Researcher: What surface does the binder cover on this bacterial rhodanese domain-containing protein? The design is an 87-residue minibinder.

Target sequence: MQSVSRNQTRQMMDEKNDLVVIEALSEESFNDFHLPNAVNVPLNDDFAEEIQQTIPDKETPVLVYCMDAECHASEKAGQKMEELGYANVFDYEAGKMDWKEAGLPISS

Starting binder: NEEERELLRAVRELKEEVEELVERILEVARDSKKKQRIADRKYQILRNQVGKAKPREKVRVLARYLRHFRKFKEFYEELKREAEAAQ

The two are predicted to dock like this:
Amino acid sequence: MQSVSRNQTRQMMDEKNDLVVIEALSEESFNDFHLPNAVNVPLNDDFAEEIQQTIPDKETPVLVYCMDAECHASEKAGQKMEELGYANVFDYEAGKMDWKEAGLPISS
Amino acid sequence: NEEERELLRAVRELKEEVEELVERILEVARDSKKKQRIADRKYQILRNQVGKAKPREKVRVLARYLRHFRKFKEFYEELKREAEAAQ
């Protein structure tokens, strides 16, 4: 699993048509705001089942993020995805607060 | 040009088919929030990929997801029949 910076995240979102961006937080947090085109799959007991049903192709590039640098949900989600066989997992560790504070576009 | 117009027409028709199928899936799955979430997530991923793609690629992606959604609907309908039969 590879950690990526804010600029690397922007570049990947622009360049990879098949990239899936996953927010590993609660639905409430996702509805408050999220990265553009992100899909919410919370890190809970159902995560392993639901991520596999959502993204059945294990070669799909997946970027996972959560709230901020002190939030470990994206690292844990990414580790679980690697254990499930996902070959291209990226962790935006600085999270959506870093994105918002940089003035980049958000969705809700 | 003529070819591009035909592709855009095909894209529109495929989008309509997918939207109708997703609506049917959500109706069949109205008693399962889990199945609704999965369908919504898959549809959002499809929309994101289509939005970034050129017309010929849009047709390919839409056709692929149409097959995925048909299979997903059939699988869920089977599970419901099995649950009802076990009562």
């Amino acid at each position: 699993m590879q950690s990526v910076s804010r600029n690397q995240t922007r570049q990947m979102m622009d360049e990879k048509n098949d990239l899936v961006v996953i927010e590993a937080l609660s639905e409430e947090s996702f509805n408050d705001f999220h990265l553009p085109n992100a899909v919410n799959v919370p890190l809970n007991d159902d995560f392993a089942e639901e991520i596999q049903q959502t993204i059945p192709d294990k070669e799909t590039p997946v970027l996972v993020y959560c709230m901020d640098a002190e939030c470990h949900a994206s690292e844990k989600a990414g580790q679980k995805m690697e254990e499930l066989g996902y070959a291209n997992v990226f962790d935006y560790e600085a999270g959506k607060m870093d994105w918002k504070e940089a003035g980049l576009p958000i969705s809700s | 040009n003529e070819e591009e117009r035909e592709l855009l027409r095909a894209v529109r028709e495929l989008k309509e088919e997918v939207e109708e199928l997703v609506e049917r899936i959500l109706e069949v799955a109205r008693d399962s929030k889990k199945k609704q979430r999965i369908a919504d997530r898959k549809y959002q991923i499809l929309r994101n990929q289509v939005g970034k793609a050129k017309p010929r690629e849009k047709v390919r992606v839409l056709a692929r997801y149409l097959r995925h959604f048909r299979k997903f609907k059939e699988f869920y309908e089977e599970l419901k029949r099995e649950a009802e039969a076990a009562q």

Modeller: It covers a partly greasy, partly acidic patch. The binder's second helix crosses the target's strand residues V20, V39 and V41 and meets a target helix carrying E49, E50, Q53 and T54. Every structure and binding outcome here comes from computation, with nothing measured. Each variant is compared with the parent, the best design up to that point.

Researcher: Binder K34, on helix 2, forms a salt bridge with target E49 and rests against E50. What does K34W do?

Modeller: It ranks far lower, and the binder can no longer be placed reliably. Tryptophan removes a positive charge beside acidic side chains and adds a bulky ring, either of which could be responsible.

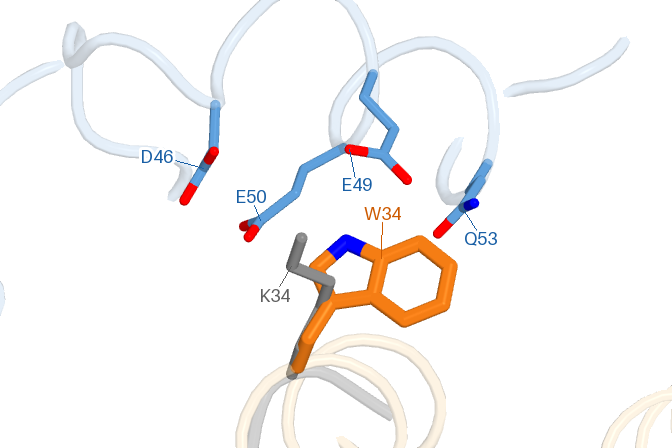
K34W near target D46, E49, E50 and Q53, with the old side chain gray, the new one orange and target residues blue. These views use one predicted model apiece and draw its polar contacts as dashes; the text goes by what most predictions agree on, which may be fewer bonds.

Researcher: A turn along the helix, binder R37 pairs with target E50. How does R37Y fare?

Modeller: It is a large predicted loss, with no dependable docking arrangement. Tyrosine can donate a hydrogen bond, but that probably cannot replace arginine's charge attraction to glutamate.

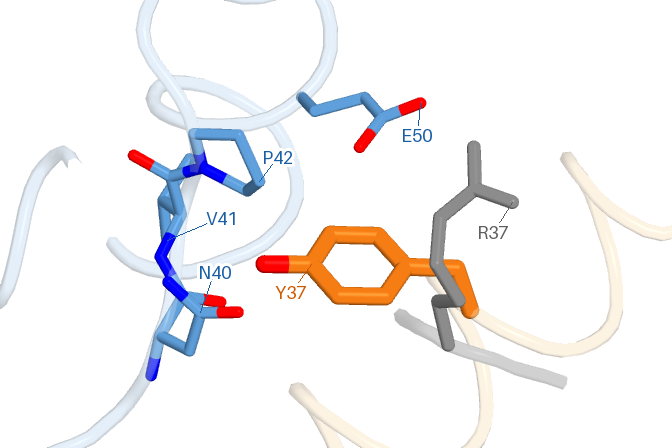
R37Y overlaid on the parent's pose, with target N40, V41, P42 and E50.

Researcher: Binder K42, also on helix 2, lies against target T54. What about K42S?

Modeller: That variant is expected to be a much weaker binder. Its placement is uncertain, but serine is plausibly too short to cover the surface that lysine's carbon chain reaches.

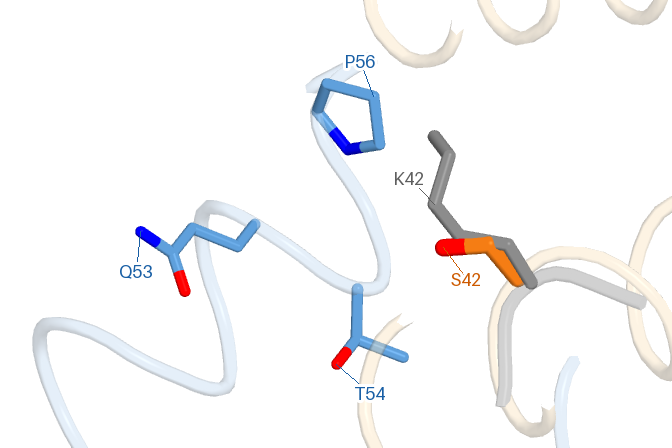
K42S beside target Q53, T54 and P56.

Researcher: Back at binder R37 and its salt bridge to target E50, what happens with R37F?

Modeller: It ranks far lower, again without a trustworthy pose. Rings with and without a hydroxyl both fare badly, which points to the missing charge or the ring's shape.

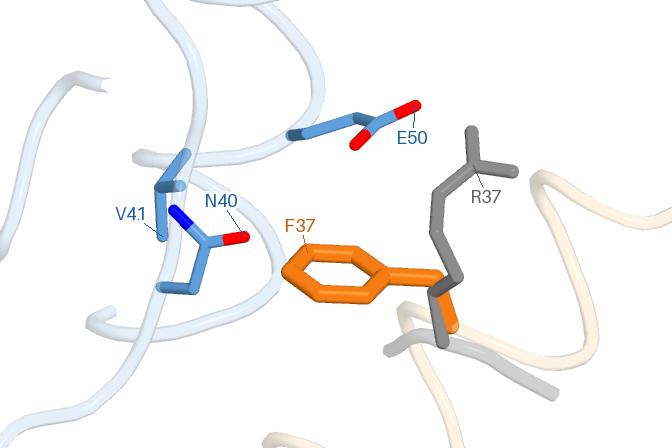
R37F overlaid on the parent's pose, with target N40, V41 and E50.

Researcher: Binder I38 nestles against target E50 and Q53. And I38M?

Modeller: It is predicted to impair binding. Methionine keeps those neighbours, and both it and binder I45 reach target T54. However, the salt bridges from binder K34 to target E49 and from binder R37 to target E50 disappear, and R37 pairs with target E27 instead. The added packing apparently fails to make up for the disturbed charge pairs.

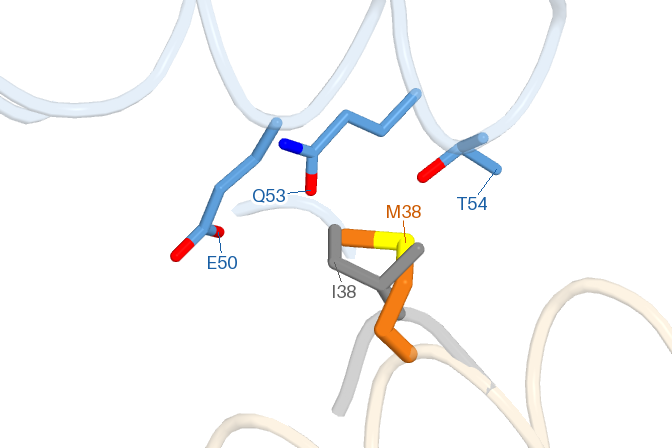
I38M with target E50, Q53 and T54.

Researcher: Binder I45 makes a hydrophobic contact with target V20. How does I45W compare?

Modeller: The predicted loss is large, and no reliable complex emerges. Tryptophan is also hydrophobic, so size is the likely problem: it may keep helix 2 from settling onto the strands.

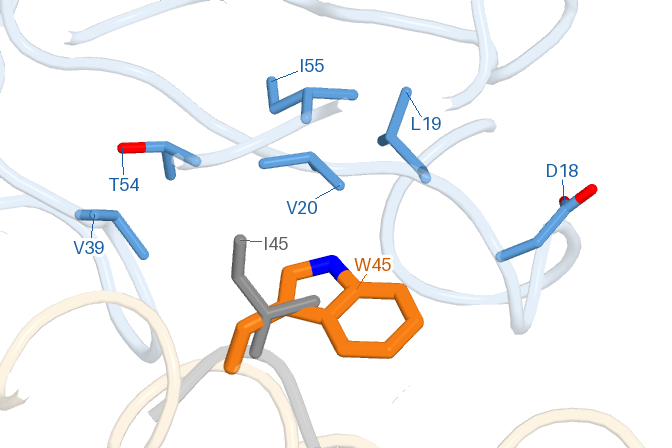
I45W among target D18, L19, V20, V39, T54 and I55.

Researcher: Binder K35, on helix 2, has no consistent contact with the target. What does K35L give?

Modeller: It ranks higher and becomes the parent. Leucine has no consistent contact either, but binder H68 on helix 3 now meets target P56. The effect may be indirect, through how the helices sit, and the contacts do not reveal its cause.

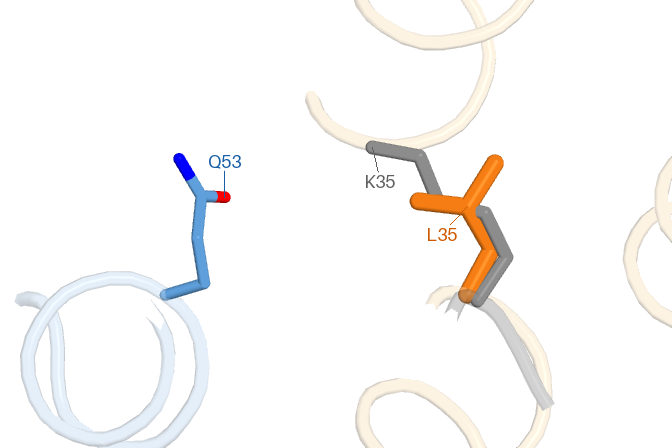
K35L shown with target Q53.

Researcher: On helix 3, binder R64 also lacks a regular target partner. What about R64N?

Modeller: It is predicted to impair binding severely. Asparagine finds no partner, and packing is lost between binder K34 and target E50, binder K42 and target T54, and binder H68 and target P56. Binder K52 gains a hydrogen bond to the backbone of target K16. Asparagine suits helices poorly and removes a positive charge, so it may unsettle the wider fit.

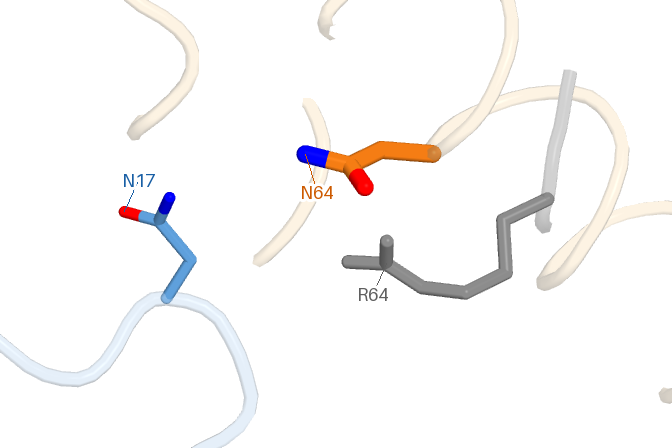
R64N near target N17, with the parent overlaid on the variant's pose.

Researcher: Binder F72, on helix 3, just grazes target Q53. How does F72Y do?

Modeller: It ranks lower. Tyrosine loses even that faint contact. Its hydroxyl may be unwelcome at a position that prefers a nonpolar group, though the contacts offer little evidence.

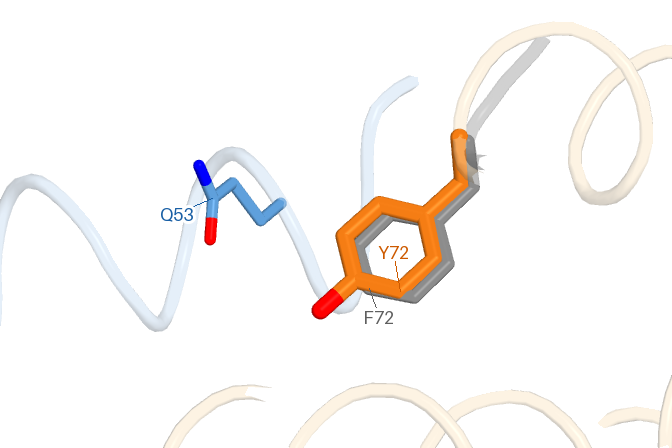
F72Y beside target Q53.

Researcher: In this parent, binder K42 touches target T54 and hydrogen-bonds to the backbone of Q53. What comes of K42M?

Modeller: A predicted gain, so it joins K35L in the parent. Methionine gives up the hydrogen bond but stays against target T54, and binder F72 now packs against target Q53. Taken with serine, this suggests that the useful part of lysine is its long nonpolar stem, which methionine mimics without a charge to bury.

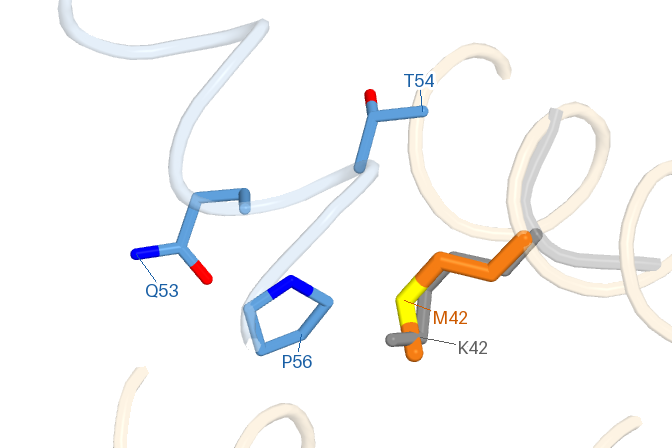
K42M with target Q53, T54 and P56.

Researcher: Binder R64 now brushes target D57. What does R64N do in this background?

Modeller: It is expected to be a weaker binder, a plain loss this time. Asparagine holds no lasting target contact. Being short and neutral, it probably forfeits arginine's attraction to the nearby aspartate.

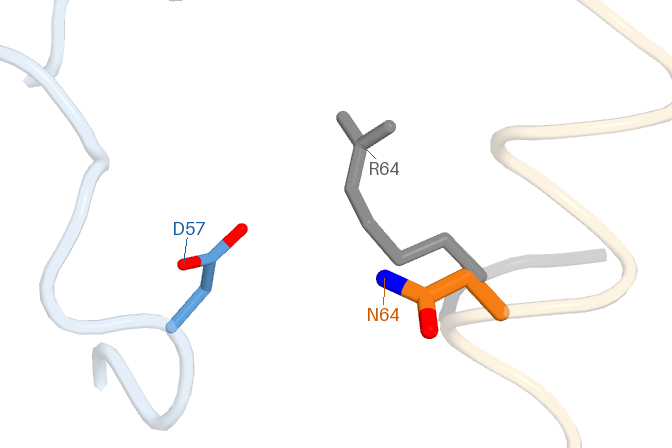
R64N near target D57.

Researcher: Binder K34 still bridges to target E49 and leans on E50. And K34R?

Modeller: It ranks about level, so the parent keeps lysine. Arginine packs and forms salt bridges with both glutamates, while binder I38 loses its contact with target E50. These changes may cancel, and either positive side chain seems to serve.

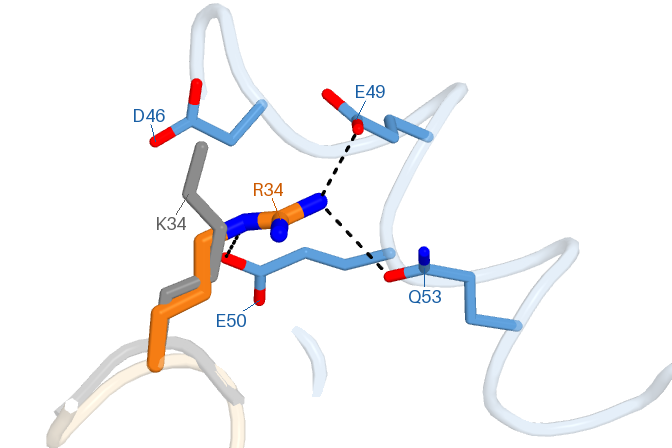
K34R among target D46, E49, E50 and Q53.

Researcher: Binder F72 currently sits against target Q53. How does F72M fare?

Modeller: It is predicted to improve binding and is carried forward with K35L and K42M. Methionine only skims target Q53, while binder M42 moves from target T54 to P56. A flexible nonpolar side chain may let the helices settle better than either aromatic ring does.

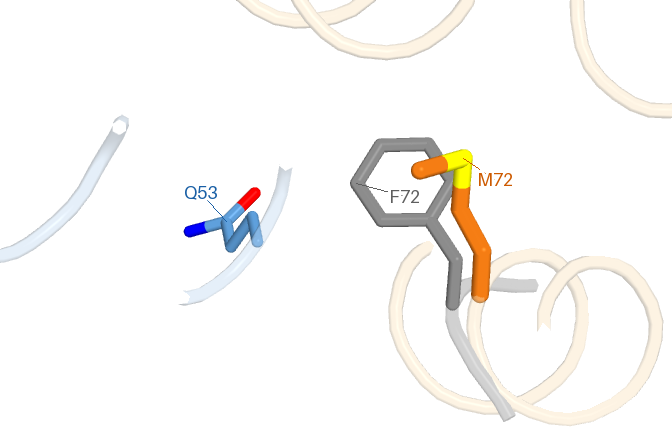
F72M beside target Q53.

Researcher: With binder M42 resting on target P56, what is the effect of M42E?

Modeller: The variant ranks far lower and has no well-defined pose. Glutamate brings a negative charge to a nonpolar contact on an already acidic surface, so both burial and repulsion probably count against it.

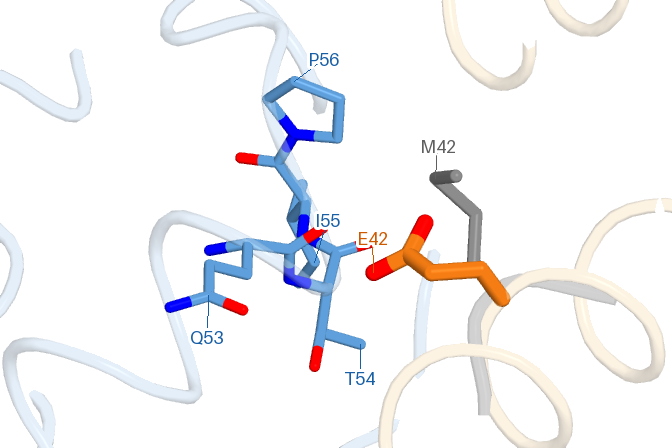
M42E overlaid on the parent's pose, with target Q53, T54, I55 and P56.

Researcher: Binder Y76, on helix 3, makes only glancing contact with target Q53. What about Y76Q?

Modeller: It is a predicted loss. Glutamine has no stable target contact, binder M42 slips from target P56 back to T54, and binder K34 stops packing against target E50. The tyrosine may help position the residues that meet the target.

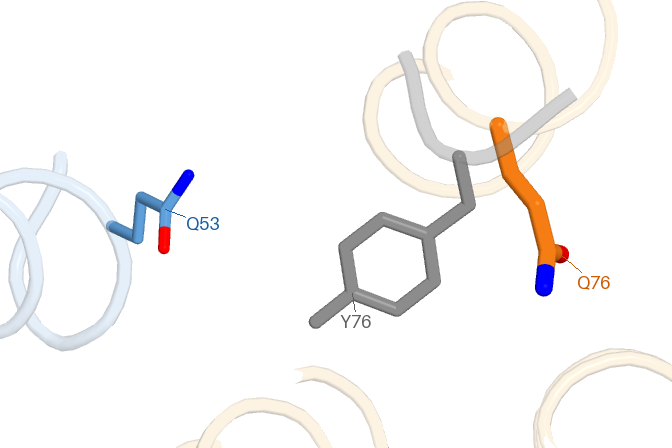
Y76Q shown with target Q53.

Researcher: In the present parent, binder R64 forms a salt bridge with target D57. How does R64Y compare?

Modeller: It is expected to be a far weaker binder. Tyrosine scarcely reaches target D57, although binder K34 adds packing against target E49. As with asparagine, the loss of a long, positive side chain is the likely cost.

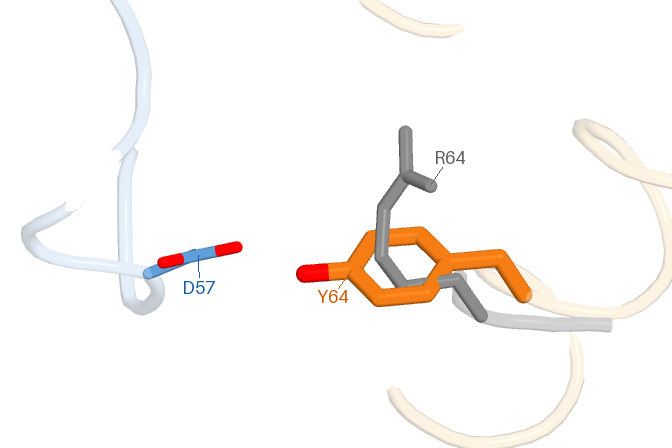
R64Y beside target D57.

Researcher: Binder R37 still pairs with target E50. What does R37Y do on this parent?

Modeller: It again ranks far lower. Tyrosine keeps no regular target contact, and the binder shifts. Binder L35, I38 and I45 pick up target Q53, T54 and N37, respectively. But binder I38 leaves target E50, and binder R41 loses both target V41 and its hydrogen bond to the N40 backbone. The salt bridge seems to hold helix 2 in register.

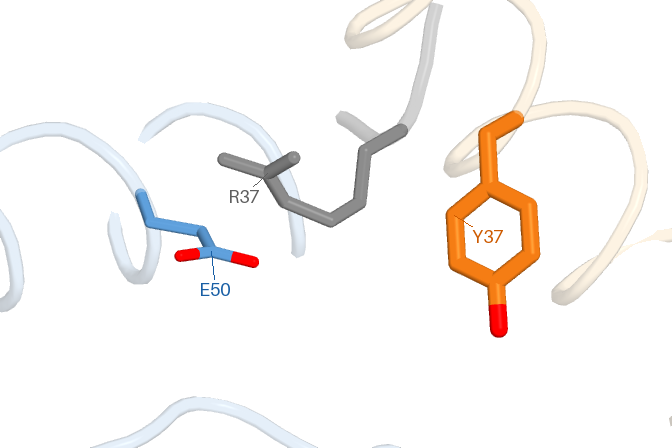
R37Y near target E50.

Researcher: Binder R41 lies across target V39, V41 and T54, hydrogen-bonds to the N40 backbone and forms a salt bridge with E50. And R41L?

Modeller: It is predicted to impair binding greatly. Leucine makes only marginal contact with target N40, V41, E50 and T54. The site appears to need both arginine's long stem for packing and its charged tip for polar bonds.

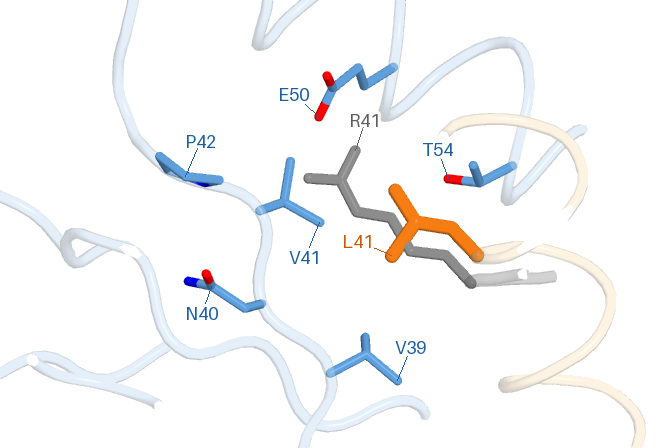
R41L among target V39, N40, V41, P42, E50 and T54.

Researcher: Binder E57, on helix 3, hydrogen-bonds to N17 in a target loop. What happens with E57L?

Modeller: It brings a large predicted loss. Leucine still touches target N17, but its side chain cannot hydrogen-bond, which suggests that the polar interaction is what matters here.

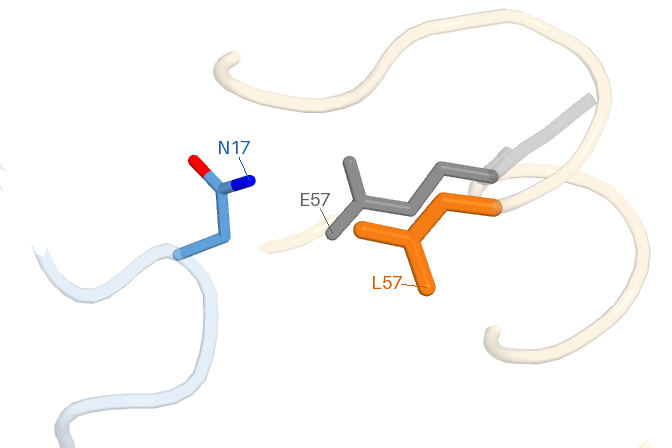
E57L beside target N17.

Researcher: Which design ranks highest overall?

Modeller: The one carrying K35L, K42M and F72M. It is expected to be a much stronger binder than the starting design, and its interface is predicted with confidence.

Final binder: NEEERELLRAVRELKEEVEELVERILEVARDSKKLQRIADRMYQILRNQVGKAKPREKVRVLARYLRHFRKMKEFYEELKREAEAAQ

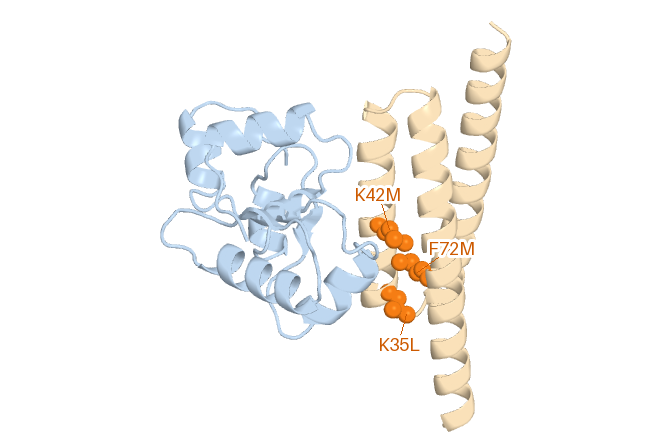
The whole final complex, with the target pale blue, the binder pale orange and the side chains changed by K35L, K42M and F72M as orange spheres.

Researcher: So what does this target want from a binder?

Modeller: The predictions favor long, positive side chains facing its acidic residues: binder R37 and R41 at target E50, lysine or arginine at binder position 34 for target E49, and binder R64 at target D57. Between them, they favor moderately sized nonpolar residues, with binder I38 against the target helix, I45 on target V20 and M42 on target P56.

Polar groups complete the modelled interface. Binder E57 hydrogen-bonds to target N17, binder N48 and Q49 to the backbones of target N37 and D18, and binder H68 to target D57, though of these binder residues only E57 is probed by a mutation. Away from the main contacts, the predictions prefer L35, M72 and Y76 in the binder, probably for indirect reasons.

They disfavor aromatic rings in place of the salt-bridging residues, extra bulk at binder position 45, a short or acidic side chain at 42, asparagine at 64, and leucine in place of the polar groups at 41 and 57.